# Design review: a minibinder against a Streptomyces family I36 peptidase inhibitor

The target was a peptidase inhibitor family I36 protein from Streptomyces.

Target sequence: MNIAQRIGTLTAVTLAAVAGTVTFASSANAEGTWQCSHWYEGTACARTVSGGYDVSWYKQPEADGGGAHLTEFWLECLNGYRYNSAGAFWISPYETRTYVFSIGSRGSCRAKVVDYTTSKTFYSSYAG

Starting binder sequence: NEEELVKSLASVIEVAAEKIEKGDTKLFDTFIDAFERIIKRLEAGEPSEEAKRLIKIAKELIAIMRKMLKEQ

All structures and binding outcomes described here were predicted, and no experimental measurement backs them.

## 1. V12Y and L27K

Predicted binding worsened with V12Y and L27K. Binder V12, in helix 1, had only grazed target L70 and A88, while binder L27, in the following loop, had rested against target Y116 and S119. The variant could not be placed reliably on the target, so its contacts were unknown and neither mutation could be singled out. The starting design was kept.

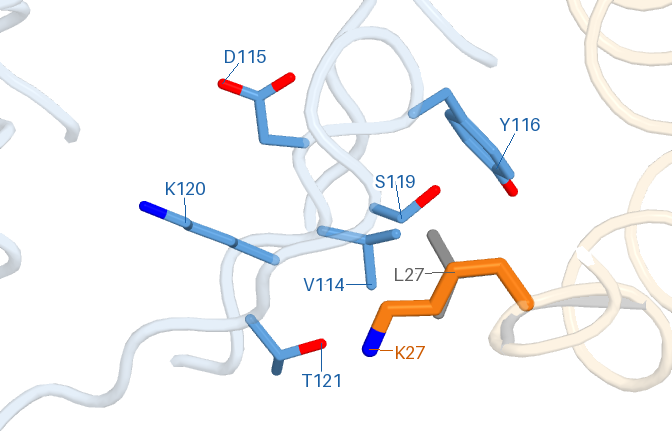
L27K is overlaid on the earlier design's pose near target Y116 and S119, with the old side chain gray, the new one orange and target residues blue. These views use one predicted model apiece and draw its polar contacts as dashes; the text goes by what most predictions agree on, which may be fewer bonds.

## 2. K26H

Once K26H was introduced, the binder was predicted to hold the target more loosely than the starting design did. Binder K26, in the loop, had leaned on target S119. A shorter, stiffer histidine may not reproduce that contact, although no dependable pose emerged to confirm this. The mutation was dropped.

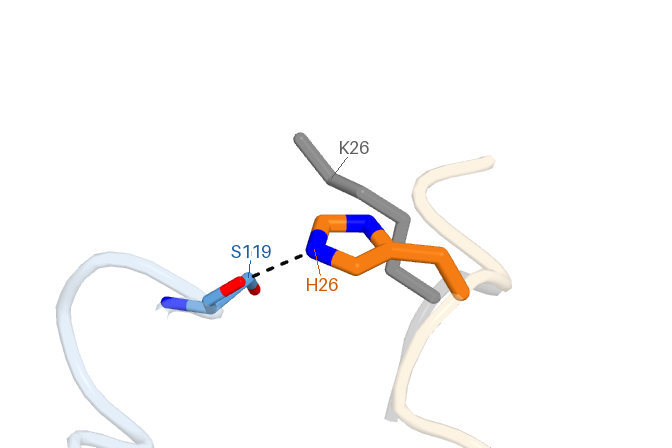
K26H is shown beside target S119.

## 3. S8L and V15A

With S8L and V15A in place, computed binding fell sharply. In binder helix 1, S8 had hydrogen-bonded to the backbone of target A88, and V15 had nestled against target L70, W90 and Y116. A leucine side chain cannot form that bond, and alanine covers less of a hydrophobic patch than valine. Either loss could have mattered, but the pose was uncertain. Neither mutation was kept.

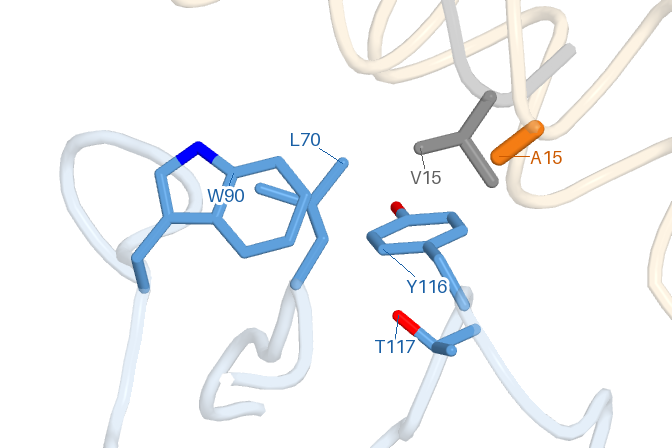
V15A is shown with target L70, W90, Y116 and T117.

## 4. S8Q and L27A

Benchmarked against the starting design, the S8Q and L27A variant ranked far lower for predicted binding. It replaced the serine bonded to target A88 and trimmed the leucine lying against target Y116 and S119. Lost nonpolar contact in the loop was a plausible cause, though the paired mutations and an unresolved pose left this open. The variant was set aside.

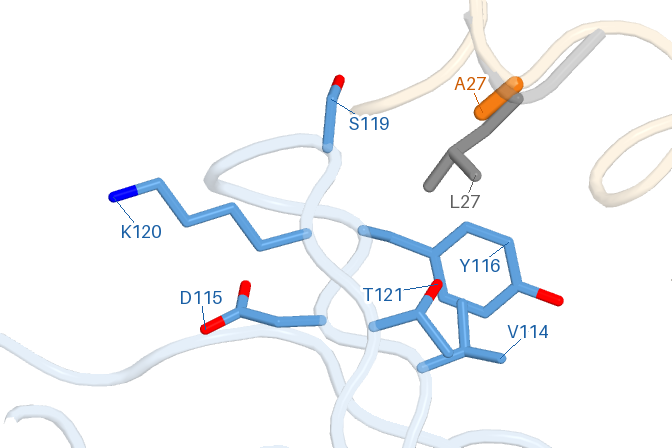
L27A is overlaid on the earlier pose near target V114, Y116 and S119.

## 5. T30Q and F31L

Following T30Q and F31L, the binder was expected to bind more weakly. In binder helix 2, T30 had touched target V114 and Y116, and F31 had also met Y116. A longer polar side chain at 30 or the loss of the ring at 31 may have disturbed the fit around this tyrosine. No trustworthy pose was found, and the starting design remained the best design so far.

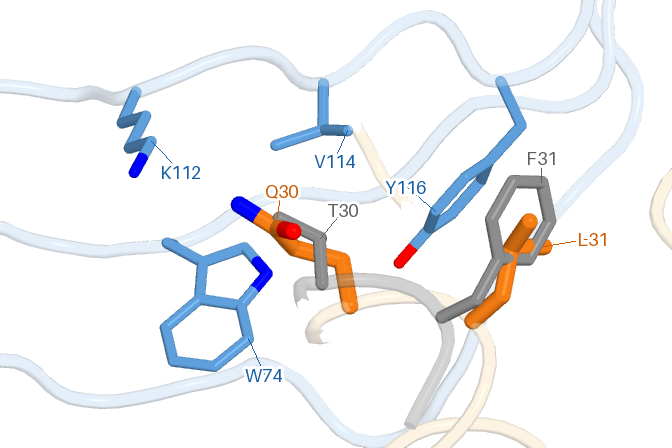
T30Q and F31L are shown with target W74, K112, V114 and Y116.

## 6. E2Q and S11D

In the presence of E2Q and S11D, modelled binding appeared enhanced. Binder position 2, in helix 1, made no lasting target contact before or after. Binder S11 had contacted target L70 and W90 and hydrogen-bonded to W90; D11 kept the L70 contact and the bond. A carboxylate is a good acceptor for an indole NH, but the mutations were not tested separately.

Elsewhere, binder S8 gained contact with target G87, and binder R37 and R41 gained hydrogen bonds to the backbones of target R82 and S85, respectively. Binder V15 lost contact with target W90, binder T30 with target Y116, and binder R37 lost its salt bridge to target E72. This mixed exchange did not clearly explain the gain. Both mutations were carried forward.

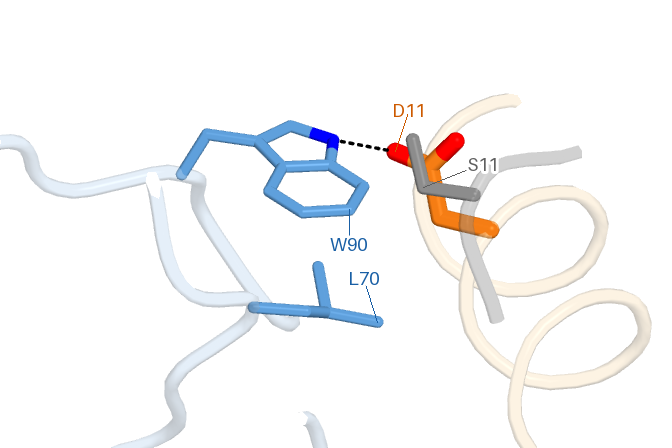
S11D is shown beside target L70 and W90.

## 7. L27K

Predicted binding worsened greatly with L27K alone. Binder L27 had lain against target Y116 and S119, whereas the lysine variant had no reliable placement. This showed that L27K was unfavorable without V12Y, probably because it put a charge where a branched hydrocarbon had covered the target's tyrosine. It was rejected.

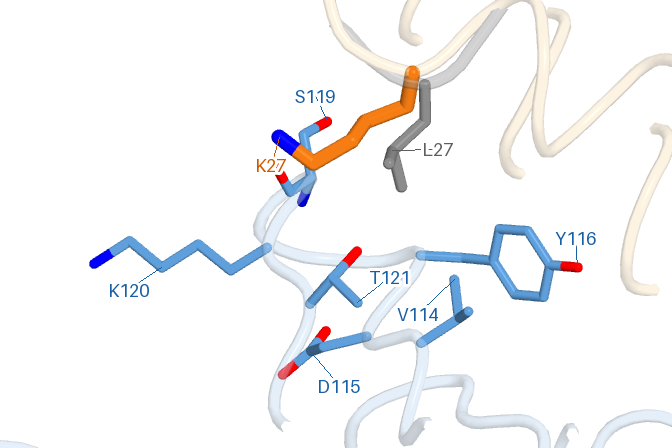
L27K is overlaid on the earlier pose near target D115, Y116, S119 and K120.

## 8. D33Y

Once D33Y was added, the binder was predicted to bind more loosely than the best design so far. Binder D33, in helix 2, had touched target W74 and formed a salt bridge with target R82. Tyrosine kept the W74 contact but could not supply the charge pair.

Binder R37 also lost its contacts with target W74 and the R82 backbone while gaining a hydrogen bond to target N84, and binder T30 gained contact with target W74 and Y116. The losses around target R82 may have outweighed these additions. D33 was retained.

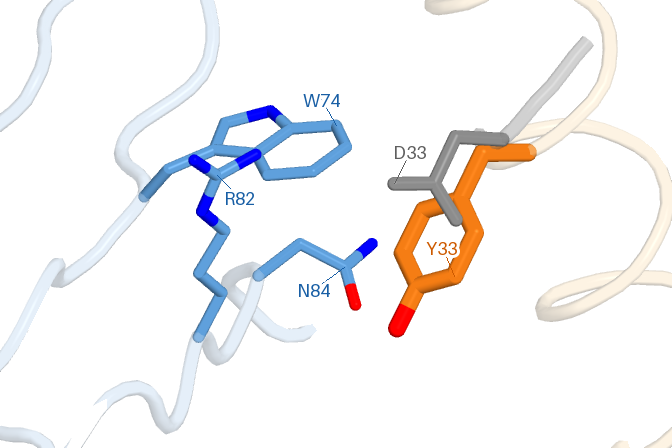
D33Y is shown with target W74, R82 and N84.

## 9. D24Y and R41M

With D24Y and R41M in place, predicted binding fell steeply. Binder D24, in the loop, had hydrogen-bonded to target S119. Binder R41, in helix 2, had bonded to the target's N84 side chain and the backbones of N84 and S85. Methionine lacks arginine's hydrogen-bond donors, and tyrosine is much bulkier than aspartate, so either site could have suffered. The pose was indeterminate, and both mutations were discarded.

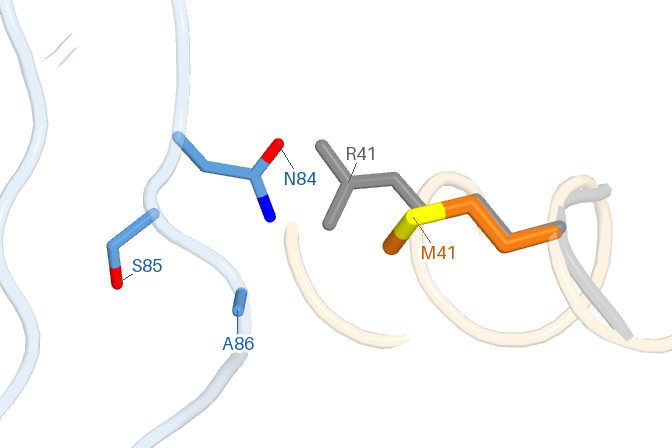
R41M is overlaid on the earlier pose near target N84, S85 and A86.

## 10. S8Q and L27I

Benchmarked against the best design so far, the S8Q and L27I variant ranked higher for predicted binding. Binder Q8 gave up serine's hydrogen bond to target A88 and only brushed target A86, G87 and A88. Binder I27 met target Y116 and S119 as leucine had, preserving a branched hydrophobic side chain there.

Binder K19 gained contact with target T117, binder T30 regained target Y116, and binder R37 recovered its salt bridge with target E72 while leaving target W74 and R82. Binder R41 lost its bond to target S85. The binder may have settled more favorably, though neither mutation could be credited alone. Both were carried forward, and the presence of S8Q here made L27A the likelier culprit in variant 4.

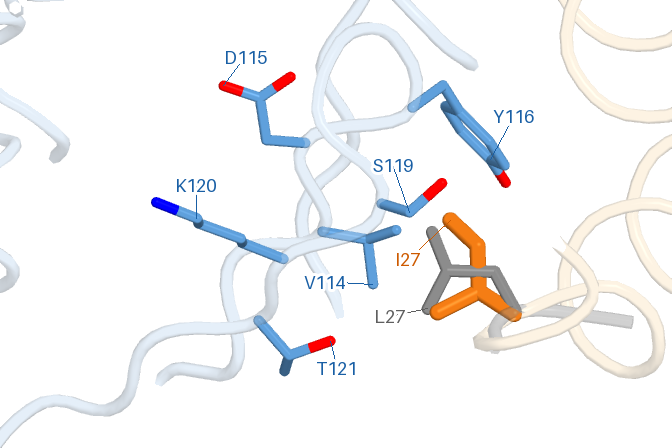
L27I is shown near target V114, Y116 and S119.

## 11. T30W and R37E

Following T30W and R37E, the binder was computed to bind much more weakly. Binder T30 had contacted target V114 and Y116, while binder R37 had paired with target E72 and rested on target N84. Glutamate would turn that attraction into repulsion, and tryptophan might also have been too large. With no credible pose, these explanations could not be separated. The variant was dropped.

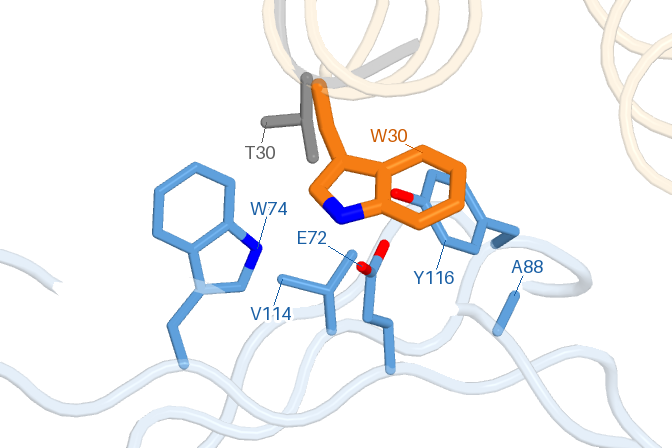
T30W is overlaid on the earlier pose near target E72, W74, V114 and Y116.

## 12. D33I and R37F

In the presence of D33I and R37F, predicted binding appeared greatly diminished. Binder D33 had touched target W74, and binder R37 had engaged target E72 and N84. The hydrophobic replacements yielded no settled pose. As in variant 11, the arginine was gone, suggesting that this polar area preferred it, although neither variant isolated that change. Neither mutation was kept.

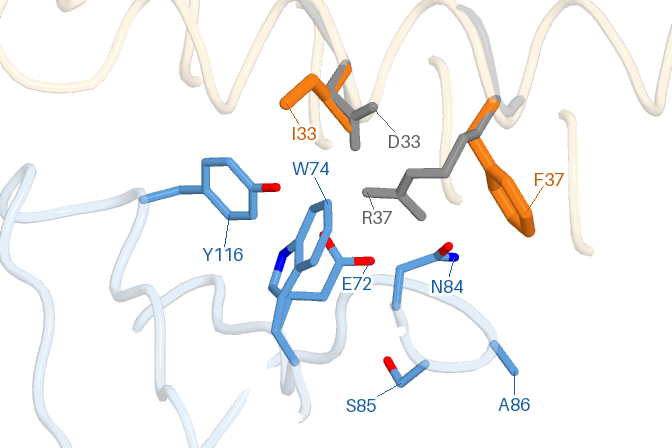
R37F and D33I are overlaid on the earlier pose near target E72, W74 and N84.

## 13. K19Q and K26S

Computed binding worsened markedly with K19Q and K26S. Binder K19, in helix 1, had lain along target T117 and hydrogen-bonded to its backbone, while binder K26 had contacted target S119. The shorter, neutral replacements may have failed to reach this target loop, but their placement was too uncertain to tell. Both lysines were retained.

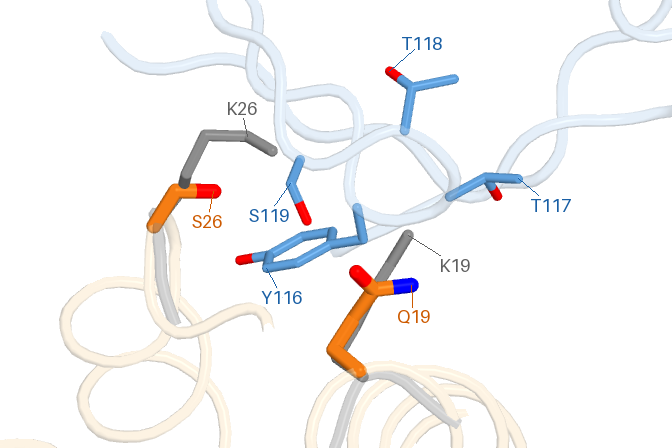
K19Q and K26S are overlaid on the earlier pose near target T117, T118 and S119.

## 14. K19Y

Once K19Y was introduced, the binder was expected to hold the target far more loosely. No dependable pose was obtained, but this single mutation showed that binder position 19 was sensitive by itself. Lysine's flexible chain and charged tip probably suited the backbone carbonyl of target T117 better than a rigid phenol did, a reading also consistent with variant 13. The mutation was rejected.

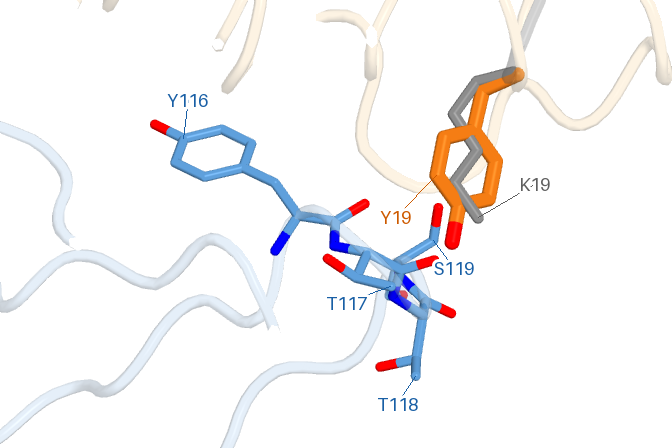
K19Y is overlaid on the earlier pose near target Y116, T117, T118 and S119.

## 15. D11A

With D11A in place, predicted binding rose. Binder D11 had by then been touching both target L70 and W90, with a hydrogen bond to W90. Alanine kept the nonpolar contacts and lost the bond, which was evidently dispensable. A methyl group may have suited this hydrophobic patch by avoiding the cost of stripping water from a carboxylate. That was further reason not to credit aspartate alone for variant 6. D11A was carried forward.

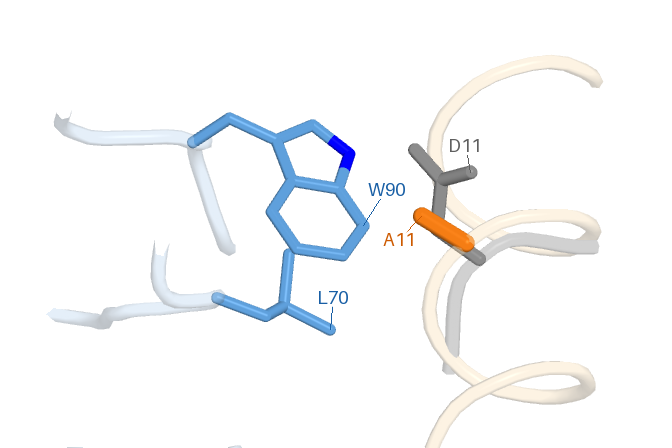
D11A is shown beside target L70 and W90.

## 16. T30Y

Compared with the best design so far, the T30Y variant ranked higher for predicted binding. In that design, binder T30 had contacted only target Y116. Y30 lay against target W74, V114 and Y116, hydrogen-bonded to target R82 and K112, and made a backbone hydrogen bond with Y116.

Tyrosine appeared to match a mixed site, its ring covering nonpolar surface and its hydroxyl reaching the basic residues. Neither glutamine nor tryptophan offers that combination, though each had been tried only alongside another mutation. T30Y was carried forward.

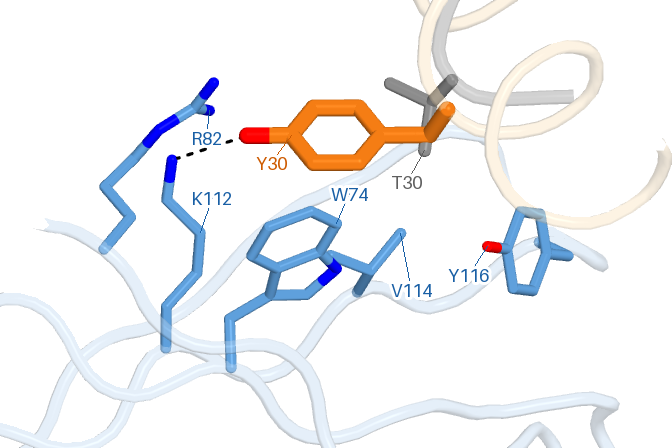
T30Y is shown with target W74, R82, K112, V114 and Y116.

## 17. D33G

Following D33G, the binder was predicted to bind about as strongly as before. Binder D33 had touched target W74, whereas glycine made no persistent contact, so that interaction seemed to contribute little. The salt bridge to target R82 that D33Y had removed was already absent here, which may explain the different outcomes. D33G was not adopted.

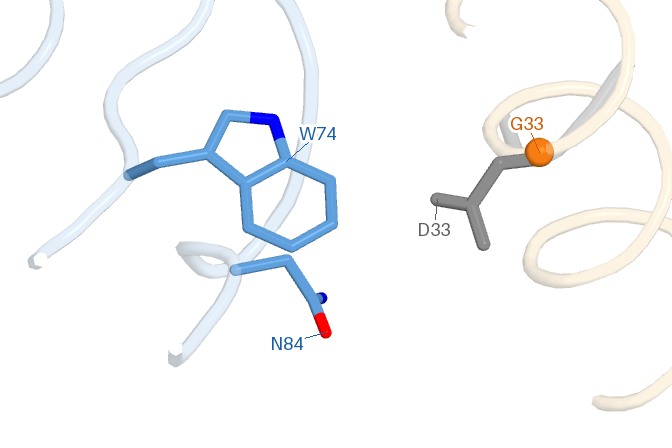
D33G is shown with target W74 and N84.

## The final design

The best design overall was variant 16, which differed from the start by E2Q, S8Q, S11A, L27I and T30Y. It ranked far above the starting design for predicted binding, and its interface was modelled with confidence.

Final binder sequence: NQEELVKQLAAVIEVAAEKIEKGDTKIFDYFIDAFERIIKRLEAGEPSEEAKRLIKIAKELIAIMRKMLKEQ

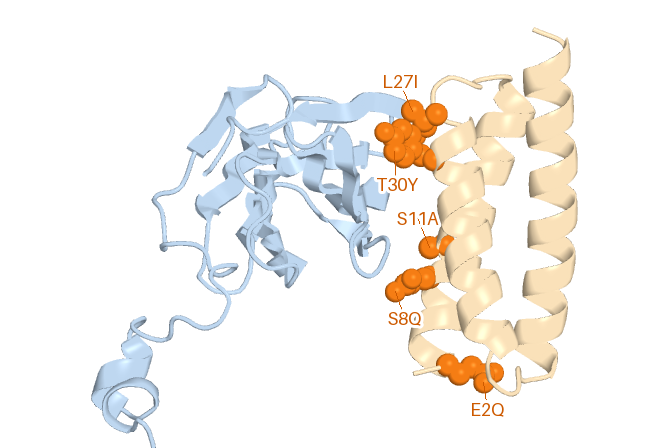
The final complex is shown with the target pale blue, the binder pale orange and side chains that differ from the start as orange spheres.

## What this target wants from a binder

The predictions favored hydrophobic cover over target L70, W90 and Y116. The binder supplied it with a small alanine at 11, valine at 15, a branched aliphatic residue at 27 and phenylalanine at 31, although V15 and F31 were changed only in paired mutations. Tyrosine was favored at binder position 30, where it linked target W74, V114 and Y116 with R82 and K112.

Around that core, the predictions favored polar partners, most clearly binder K19 for the backbone of target T117. Paired mutations gave less direct support to binder D24 and K26 at target S119, binder R37 opposite target E72, and binder R41 at the backbone of target A86.

The changes to avoid were lysine at binder position 27, tyrosine at 19 or 33, and probably alanine at 27 or an acidic or hydrophobic replacement for R37. Binder positions 2 and 8 lay outside the final interface, and position 33 tolerated glycine. A hydrogen bond was not by itself a reason to keep a residue, since the binder gave up those at positions 8 and 11 while predicted binding improved.